# Editing a nanobody against a Butyricicoccus phage tail protein

The surface that this nanobody covers on a phage tail protein from Butyricicoccus is built mostly from strands and loops, with part of a helix alongside. It mixes hydrophobic side chains with small polar ones, a few acidic residues and backbone available for hydrogen bonding. Every structure and every effect on binding described here is predicted by computation, not measured.

Target sequence: MEKSPQLIINGIQLPFVSNDRYRGYEDELGIVETMADGSSVFEIQGMVWRVNYSCDKLPDDTLRALLPLLRRKQELSVAFVPEGETTMWSAVMFCDSLPTRPSVAFAKAGAPVWHNLAFTLREVYAHD

Starting nanobody: EVQLLESGGGLVQPGGSLRLSCAASGRTSSIYVMGWFRQAPGKGREFVATILWSDGSTYYGDSVKGRFTISRDNSKNTAYLQMNSLRAEDTAVYYCAARLEERVGGRRRVTDFYWGQGTQVTVSS

Predicted structure:
Amino acid sequence: MEKSPQLIINGIQLPFVSNDRYRGYEDELGIVETMADGSSVFEIQGMVWRVNYSCDKLPDDTLRALLPLLRRKQELSVAFVPEGETTMWSAVMFCDSLPTRPSVAFAKAGAPVWHNLAFTLREVYAHD
Amino acid sequence: EVQLLESGGGLVQPGGSLRLSCAASGRTSSIYVMGWFRQAPGKGREFVATILWSDGSTYYGDSVKGRFTISRDNSKNTAYLQMNSLRAEDTAVYYCAARLEERVGGRRRVTDFYWGQGTQVTVSS
């Protein structure tokens, strides 16, 4: 049986990963301003979705389609399953962190398999 | 909901081509993604292809890449699957599927799949 999808970016379904590799959650978007007298003011702009994802094994086709999208600093159509939810939600997001370059190994049949992809996404515009 | 009506299935020789259509009705303005899955006798349902309704981005299953092409016509709320270079292992019932998007306050929720009734594709000599 096929597992329910967990994360889809611009129609590209990513491999289902364990709970320690995936987190979809809502976070406050705020800014801290330093005033002329040296004091700080915290101002909440609203709520944004965030997605943290890593996978150990990624097919070459999927990486070739996905990696340019993550690198281009562009708006992405993302469907994901948040913590505490059983259904997918969607948001327009961007990749705000792509800290590692995936490494490659070759499967028994010679096709490349990519390892150690990790990235984070943040909703472009706050909601609420 | 949305109701999905597949058409275009049939019998074809190996190496041949077919084009499947899936017309959507009902809440078609809320379509998020459409696509196809297939099920051969005695096997589970296998992902074939999807197309994102907003920008036409496509994604394919490994077994059909390079041979099948999914497309859409937004004015008709219809998705198409062009199947080329057909093989015996492509024999299956092909199901159209769609997910809708609905607004919940400032957030958006994606539904589970709505399914069509299926159309038979048979590839044999």
């Amino acid at each position: 049986m096929e597992k329910s999808p967990q994360l889809i970016i611009n129609g590209i379904q990513l491999p289902f990963v364990s709970n320690d590799r995936y987190r979809g959650y809502e976070d406050e978007l705020g800014i801290v301003e330093t005033m002329a007298d040296g004091s700080s003011v915290f101002e909440i702009q609203g709520m944004v979705w965030r997605v943290n994802y890593s996978c150990d094994k990624l097919p070459d086709d999927t990486l070739r389609a996905l990696l340019p999208l993550l690198r281009r600093k562009q708006e992405l159509s993302v469907a994901f399953v948040p913590e505490g939810e059983t259904t997918m939600w969607s948001a327009v997001m961007f990749c705000d962190s792509l800290p590692t370059r995936p490494s490659v190994a070759f499967a028994k049949a010679g096709a490349p398999v990519w390892h150690n992809l990790a990235f984070t996404l943040r909703e472009v515009y706050a909601h609420d | 909901e949305v109701q999905l009506l597949e058409s275009g299935g049939g019998l074809v020789q190996p190496g041949g081509s077919l084009r499947l259509s899936c017309a959507a009705s009902g809440r078609t303005s809320s379509i998020y993604v459409m696509g196809w899955f297939r099920q051969a006798p005695g096997k589970g349902r296998e992902f074939v292809a999807t197309i994102l309704w907003s920008d036409g981005s496509t994604y394919y299953g490994d077994s059909v890449k390079g041979r099948f092409t999914i497309s859409r016509d937004n004015s008709k709320n219809t998705a198409y699957l062009q199947m080329n270079s057909l093989r015996a292992e492509d024999t299956a019932v092909y199901y159209c599927a769609a997910r809708l998007e609905e607004r919940v306050g400032g957030r958006r929720r994606v539904t589970d799949f709505y399914w069509g009734q299926g159309t038979q594709v048979t590839v044999s000599s």

Residues are numbered sequentially along each chain, not by an antibody scheme. At the start, all three binding loops (CDRs) touch the target. In CDR1, Tyr32 lies against target Ala79 and Ser90, while Leu52 and Tyr59 in CDR2 cover the target loop from Asn10 to Ile12. CDR3 runs along target Met88, Trp89 and Ser90, and Lys65 in the nanobody framework forms a salt bridge with target Asp61.

Each design is made from the best one so far, called the reference, and compared with it. All edits are in the nanobody.

1. Asp55Ser, in CDR2, ranks far lower than the starting nanobody. Asp55 has no stable contact with the target, yet with serine there the model cannot place the nanobody reliably. The aspartate may help shape its loop, but the contacts do not explain the result.

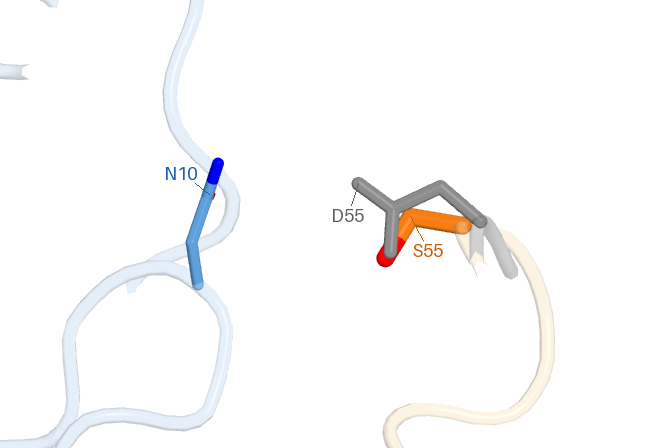
Asp55Ser is overlaid on the reference pose near target Asn10, with the old side chain in gray, the new one in orange and the target in blue. Here and below, any dashes link polar atoms that lie close in one sampled model; only those that persist from model to model count as bonds in the text.

2. With Arg107Glu in CDR3, the nanobody is much less likely to bind, by the model. The arginine forms a salt bridge with target Glu26, lies against Trp49, Trp89 and His127, and hydrogen-bonds to that histidine. The edited design has no dependable binding position. Glutamate probably suits this site poorly because it brings a negative charge toward Glu26 and lacks arginine's flat, positive group, which pairs well with aromatic rings.

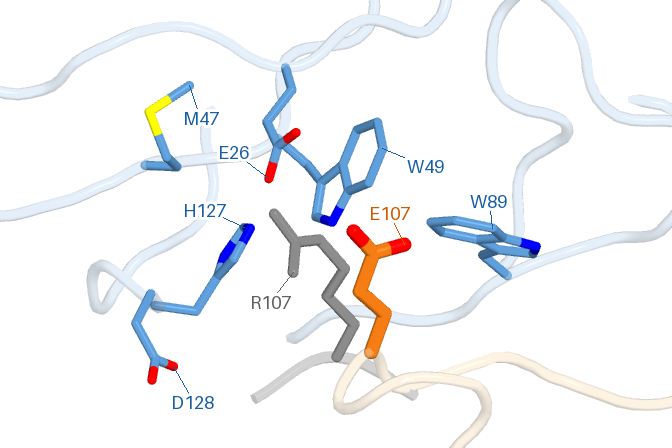
Arg107Glu is shown with target Glu26, Trp49, Trp89 and His127.

3. Tyr59Phe/Arg109Leu changes CDR2 and CDR3 together and ranks far lower. In the reference, Tyr59 rests on target Gly11 and Ile12, and Arg109 on target Trp89. Removing the tyrosine's hydroxyl and the arginine's charge leaves the complex uncertain, and either edit could be responsible.

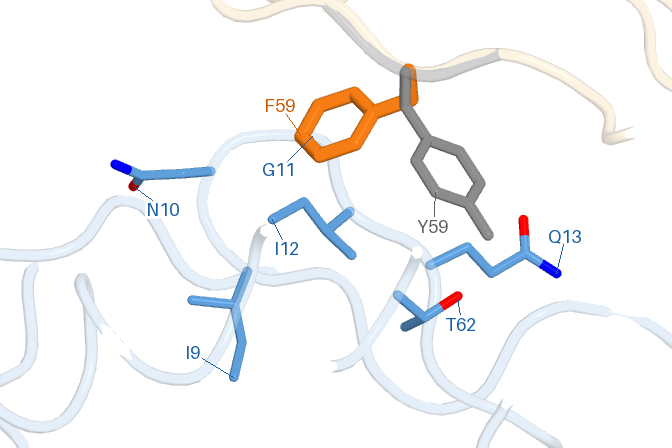
Tyr59Phe is overlaid on the reference pose beside target Ile9 through Gln13 and Thr62.

4. Tyr32Trp/Thr111Ser, in CDR1 and CDR3, ranks higher and becomes the reference. Trp32 keeps the hydrogen bond to target Ser77 and spreads over Ile8, Ser77, Val78 and Ala79, where tyrosine lay on Ala79 and Ser90. Elsewhere, Leu52 gains contact with target Ser77, Tyr59 with target Ala65, and Arg99 with target Ile8. Position 111 has no lasting contact before or after. The larger ring covering these strands is thus the likelier cause, although neither edit is tested alone.

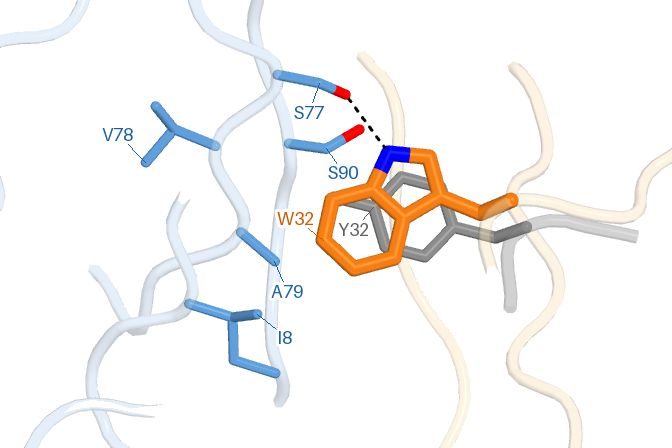
Tyr32Trp is shown with target Ile8, Ser77, Val78, Ala79 and Ser90.

5. Leu52Ser/Arg109His makes binding much less likely, by the model. Leu52 in CDR2 sits against target Asn10 and Ser77, and Arg109 in CDR3 against target Trp89. With both shortened, no convincing arrangement emerges. Serine may be too small and polar to fill the leucine's place, but its effect cannot be separated from the histidine's.

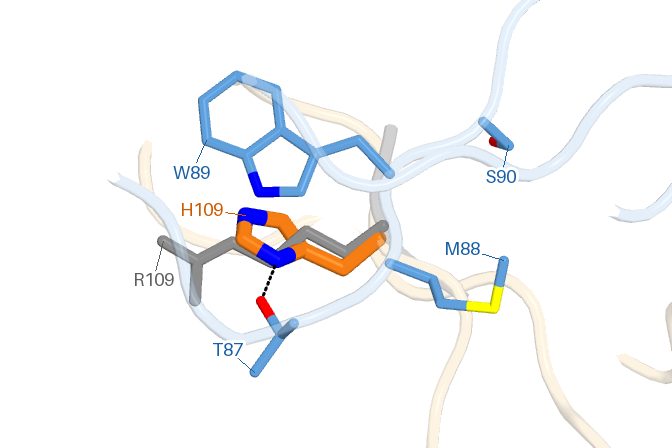
Arg109His is shown beside target Thr87, Met88, Trp89 and Ser90.

6. The design with Tyr59Glu/Arg108Ser ranks far below the reference. There, Tyr59 contacts target Ile12, Thr62 and Ala65 and hydrogen-bonds to Thr62, whereas glutamate only grazes Ile12 and Ala65. In CDR3, Ser108 preserves the backbone hydrogen bond to target Ser90 and also nestles against that residue. Trp32 loses target Val78, and Arg99 loses target Ile8. The pattern points toward the missing ring at position 59, without clearing the other edit.

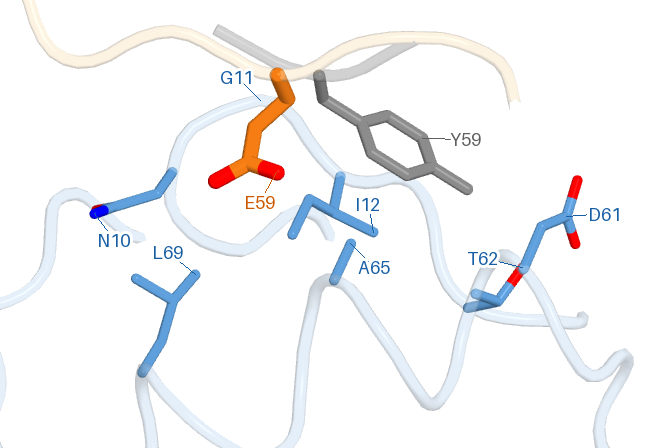
Tyr59Glu is shown among target residues including Ile12, Asp61, Thr62 and Ala65.

7. Leu52Thr/Arg108Asp also ranks far lower. The reference has Leu52 on target Asn10 and Ser77, and the backbone of Arg108 bonded to that of target Ser90, but the edited nanobody cannot be positioned with confidence. Aspartate could in principle make the same backbone bond, so the cause may be the reversed charge, a change in loop shape or the smaller side chain at position 52.

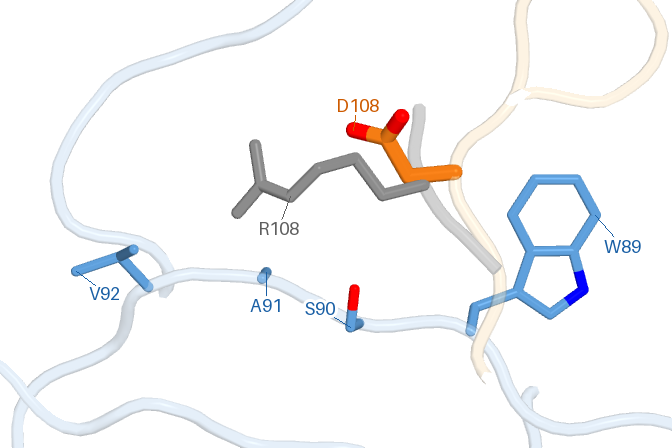
Arg108Asp is overlaid on the reference pose next to target Trp89, Ser90, Ala91 and Val92.

8. With Tyr59Thr/Gly106Ser, the model finds the nanobody less likely to bind. Thr59 trades the tyrosine's contacts with target Ile12, Thr62 and Ala65 for a hydrogen bond to the backbone of Gly11. In CDR3, where glycine only brushed target His127, Ser106 meets His127 and Asp128 and hydrogen-bonds to the latter. Meanwhile, Trp32 loses its packing against target Ser77 and Val78, and Leu52 loses Ser77. The new polar contacts apparently do not repay the lost packing.

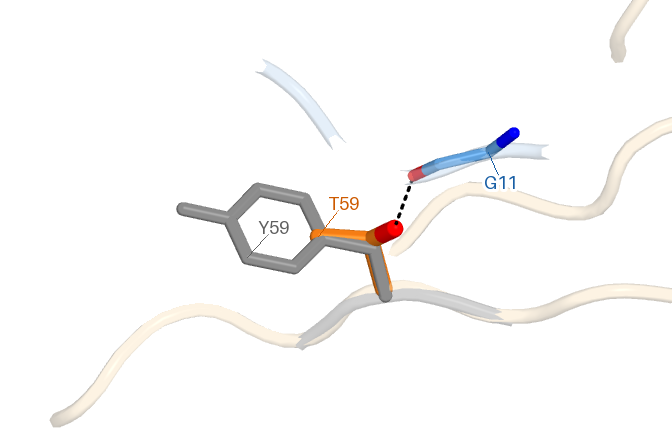
Tyr59Thr is shown near target Gly11, with the reference nanobody overlaid on the new pose.

9. Trp32Thr/Arg108Val ranks far lower. Trp32 covers target Ile8 and Ser77 through Ala79, and Arg108 pairs with the backbone of target Ser90. After the edits, the model offers no trustworthy complex. Threonine cannot span the area that tryptophan does, which is a plausible cause, though the valine may contribute.

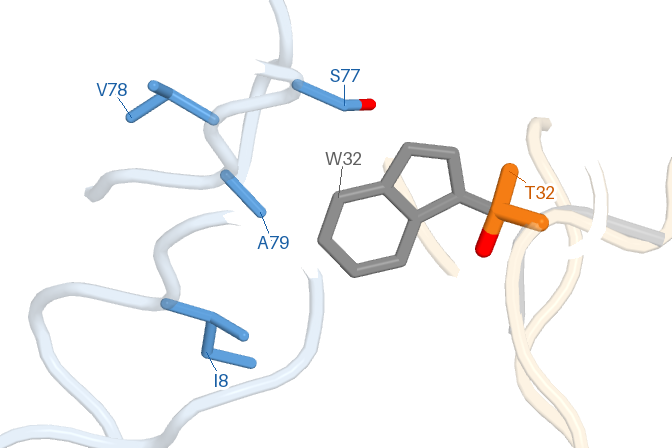
Trp32Thr is overlaid on the reference pose with target Ile8, Ser77, Val78 and Ala79.

10. Trp32Ser/Arg107Tyr leaves the nanobody far less likely to bind, by the model. Serine removes the ring that covers the target strands, and tyrosine cannot reproduce the salt bridge from Arg107 to target Glu26. The binding position becomes uncertain, and either loss might be enough to account for that.

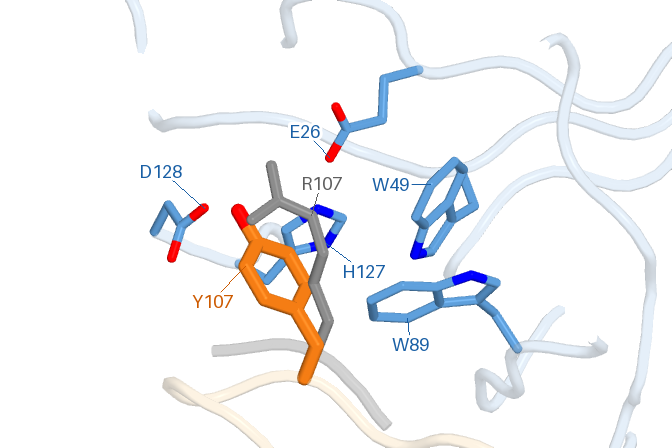
Arg107Tyr is overlaid on the reference pose among target Glu26, Trp49, Trp89, His127 and Asp128.

11. Ser54Arg, in CDR2, ranks higher and is carried forward in the new reference. Serine makes no consistent contact, while arginine hydrogen-bonds to target Ser77 and the backbone of Glu75. Arg99 loses its contact with target Ile8. The gain belongs to this single edit, probably because the longer side chain reaches polar groups that serine cannot.

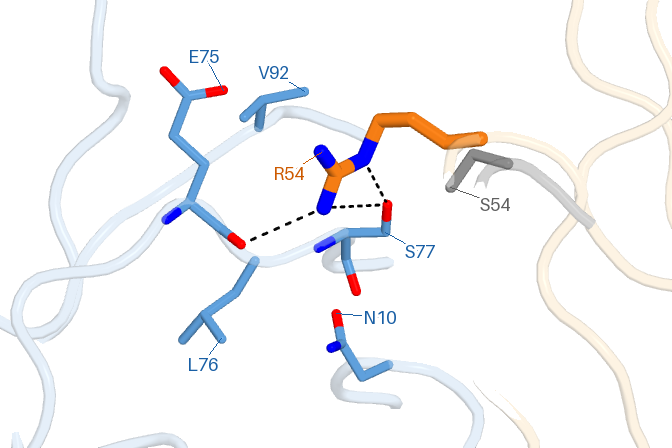
Ser54Arg is shown with target Asn10, Glu75, Leu76, Ser77 and Val92.

12. Arg54Val/Arg108Val ranks far below that reference. Val54 loses the hydrogen bonds to target Glu75 and Ser77 and finds no replacement. Val108 keeps the backbone bond to target Ser90 and adds packing there. Trp32 gains a hydrogen bond to target Ser77 but no longer lies snugly on Ser77 and Val78. Losing the reach of Arg54 probably explains part of the drop, while the share due to position 108 is unknown.

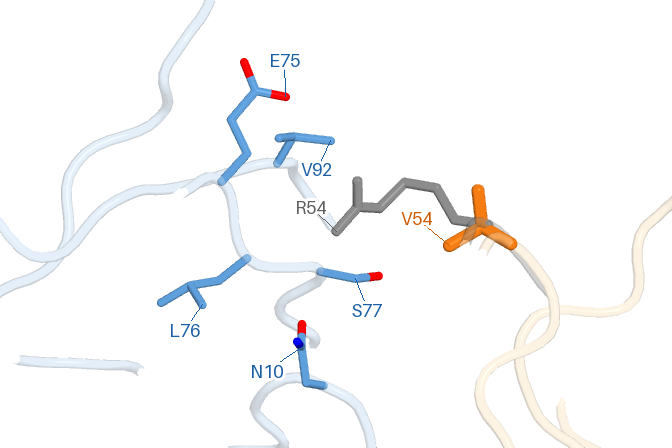
Arg54Val is shown with target Asn10, Glu75, Leu76, Ser77 and Val92.

13. With Ser111Ile in CDR3, binding is much less likely, by the model. Serine only skims target Met88, isoleucine has no persistent contact, and neighboring Val110 actually gains contact with target Trp89. These changes do not explain so large a fall. A bulky hydrophobic side chain may disturb the loop itself.

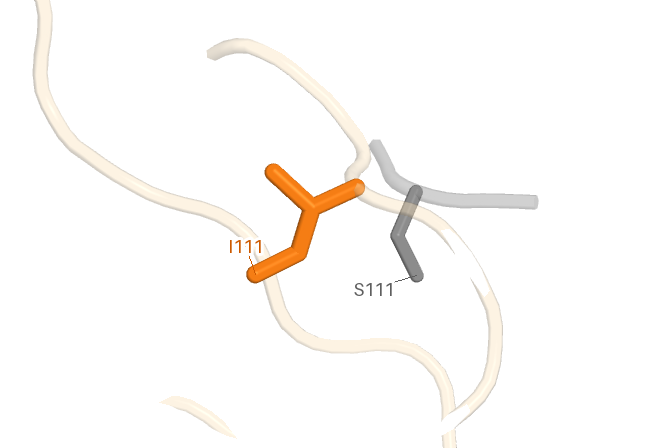
Ser111Ile is shown with no target residue close enough to draw.

14. Arg99Leu/Arg109Glu, both in CDR3, ranks higher and becomes the reference. Arg99 lay against target Met88, whereas Leu99 settles on target Ile8, a natural hydrophobic partner. Glu109 gives up the arginine's packing on target Trp89 and only lightly touches Thr87 through Trp89. The whole nanobody also shifts. Trp32 gains target Ser90 and loses Ile8, framework Phe47 takes over target Ile12 from Tyr59, and Arg54 loses its bond to target Glu75. Framework Glu46 comes near the similarly charged target Asp61. The benefit could stem from either edit or from the new fit they produce together.

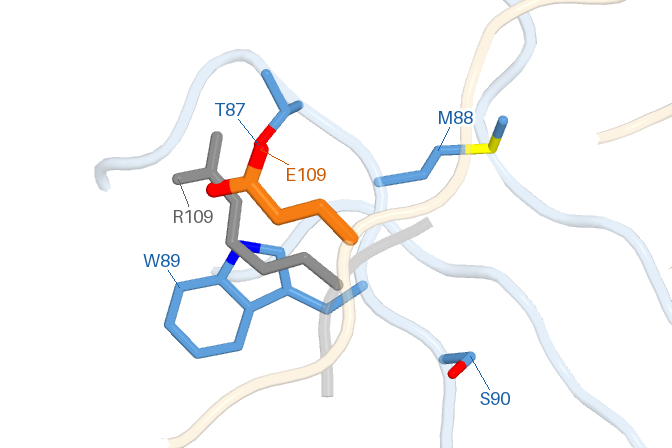
Arg109Glu is shown beside target Thr87, Met88, Trp89 and Ser90.

15. Glu101Ser/Val110Phe, again in CDR3, ranks far lower. In the reference, Glu101 hydrogen-bonds to target Ser90, while Val110 fits among target Ala79, Met88 and Ser90 and pairs with the backbone of Met88. The edited design has no well-defined placement. Phenylalanine may be too large for the valine's space, and serine may fall short of the glutamate's partner.

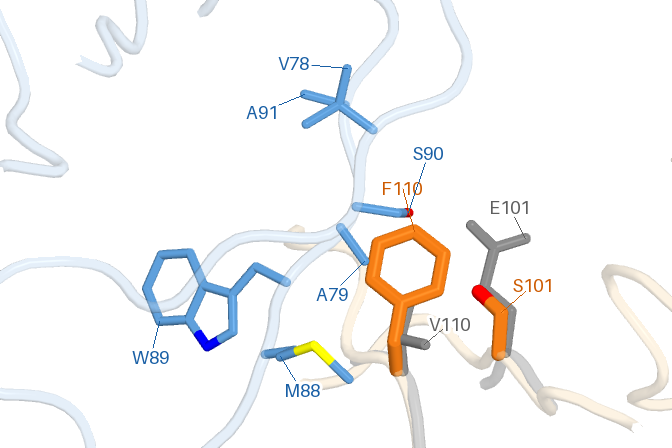
Glu101Ser/Val110Phe is overlaid on the reference pose with target Val78, Ala79 and Met88 through Ala91.

16. Val110Phe/Asp112Ser is far less likely to bind, by the model. Besides replacing the closely fitted valine, it alters Asp112, the CDR3 residue resting on target Pro5, and the complex is again uncertain. Phe110 is the common suspect in this design and the previous one, although it is never tested alone.

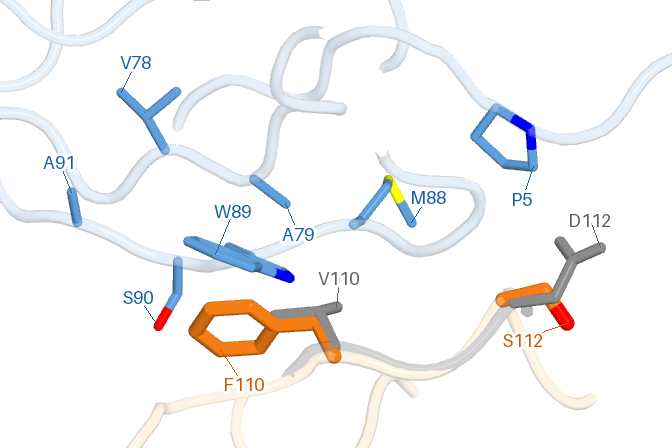
Val110Phe/Asp112Ser is overlaid on the reference pose with target Pro5, Val78, Ala79 and Met88 through Ala91.

The best design overall is design 14, which carries Tyr32Trp/Ser54Arg/Arg99Leu/Arg109Glu/Thr111Ser. It ranks far higher than the starting nanobody, and its interface is predicted with confidence.

Final nanobody: EVQLLESGGGLVQPGGSLRLSCAASGRTSSIWVMGWFRQAPGKGREFVATILWRDGSTYYGDSVKGRFTISRDNSKNTAYLQMNSLRAEDTAVYYCAALLEERVGGRREVSDFYWGQGTQVTVSS

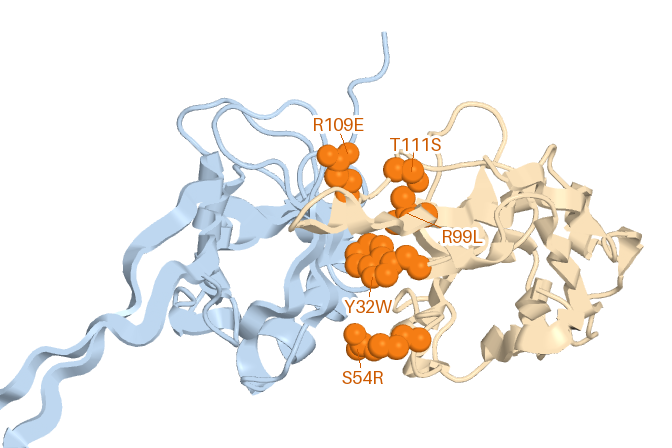
The final complex is shown with the target in pale blue, the nanobody in pale orange and the side chains that differ from the start as orange spheres.

Against this target, the predictions favor well-sized hydrophobic side chains over the strands and the adjoining loop. That means a large aromatic at nanobody position 32, covering target Ser77 through Ala79 and Ser90, with Leu99 on target Ile8 and Leu52 on target Asn10 and Ser77. Nanobody Phe47 and Tyr59 extend the cover toward target Ala65 and Leu69 on the helix, and Phe113 lies on target Pro5, Ile8 and Gln13. Support for these choices comes from paired edits or modelled contacts, so their individual contributions remain uncertain.

The predictions also favor a CDR3 whose backbone pairs with target Ser90 and Met88 through positions 108 and 110, with a compact valine at 110 and Glu101 bonding to Ser90. Arginine is the safest choice at 108, since every design replacing it ranks far lower, though always with a second edit. Position 109 can accept glutamate, at least alongside Leu99. Single edits favor arginine over serine at 54 and over glutamate at 107, although in the final complex Arg54 shows no firm contact and Arg107 retains only target Trp89.

The edits to avoid most clearly, by the model, are Asp55Ser, Arg107Glu and Ser111Ile, and those at 55 and 111 show that a residue can matter with little or no target contact. Paired edits also argue against small or polar replacements at 32, 52 and 59, a bulky ring at 110, and giving up established packing for extra hydrogen bonds.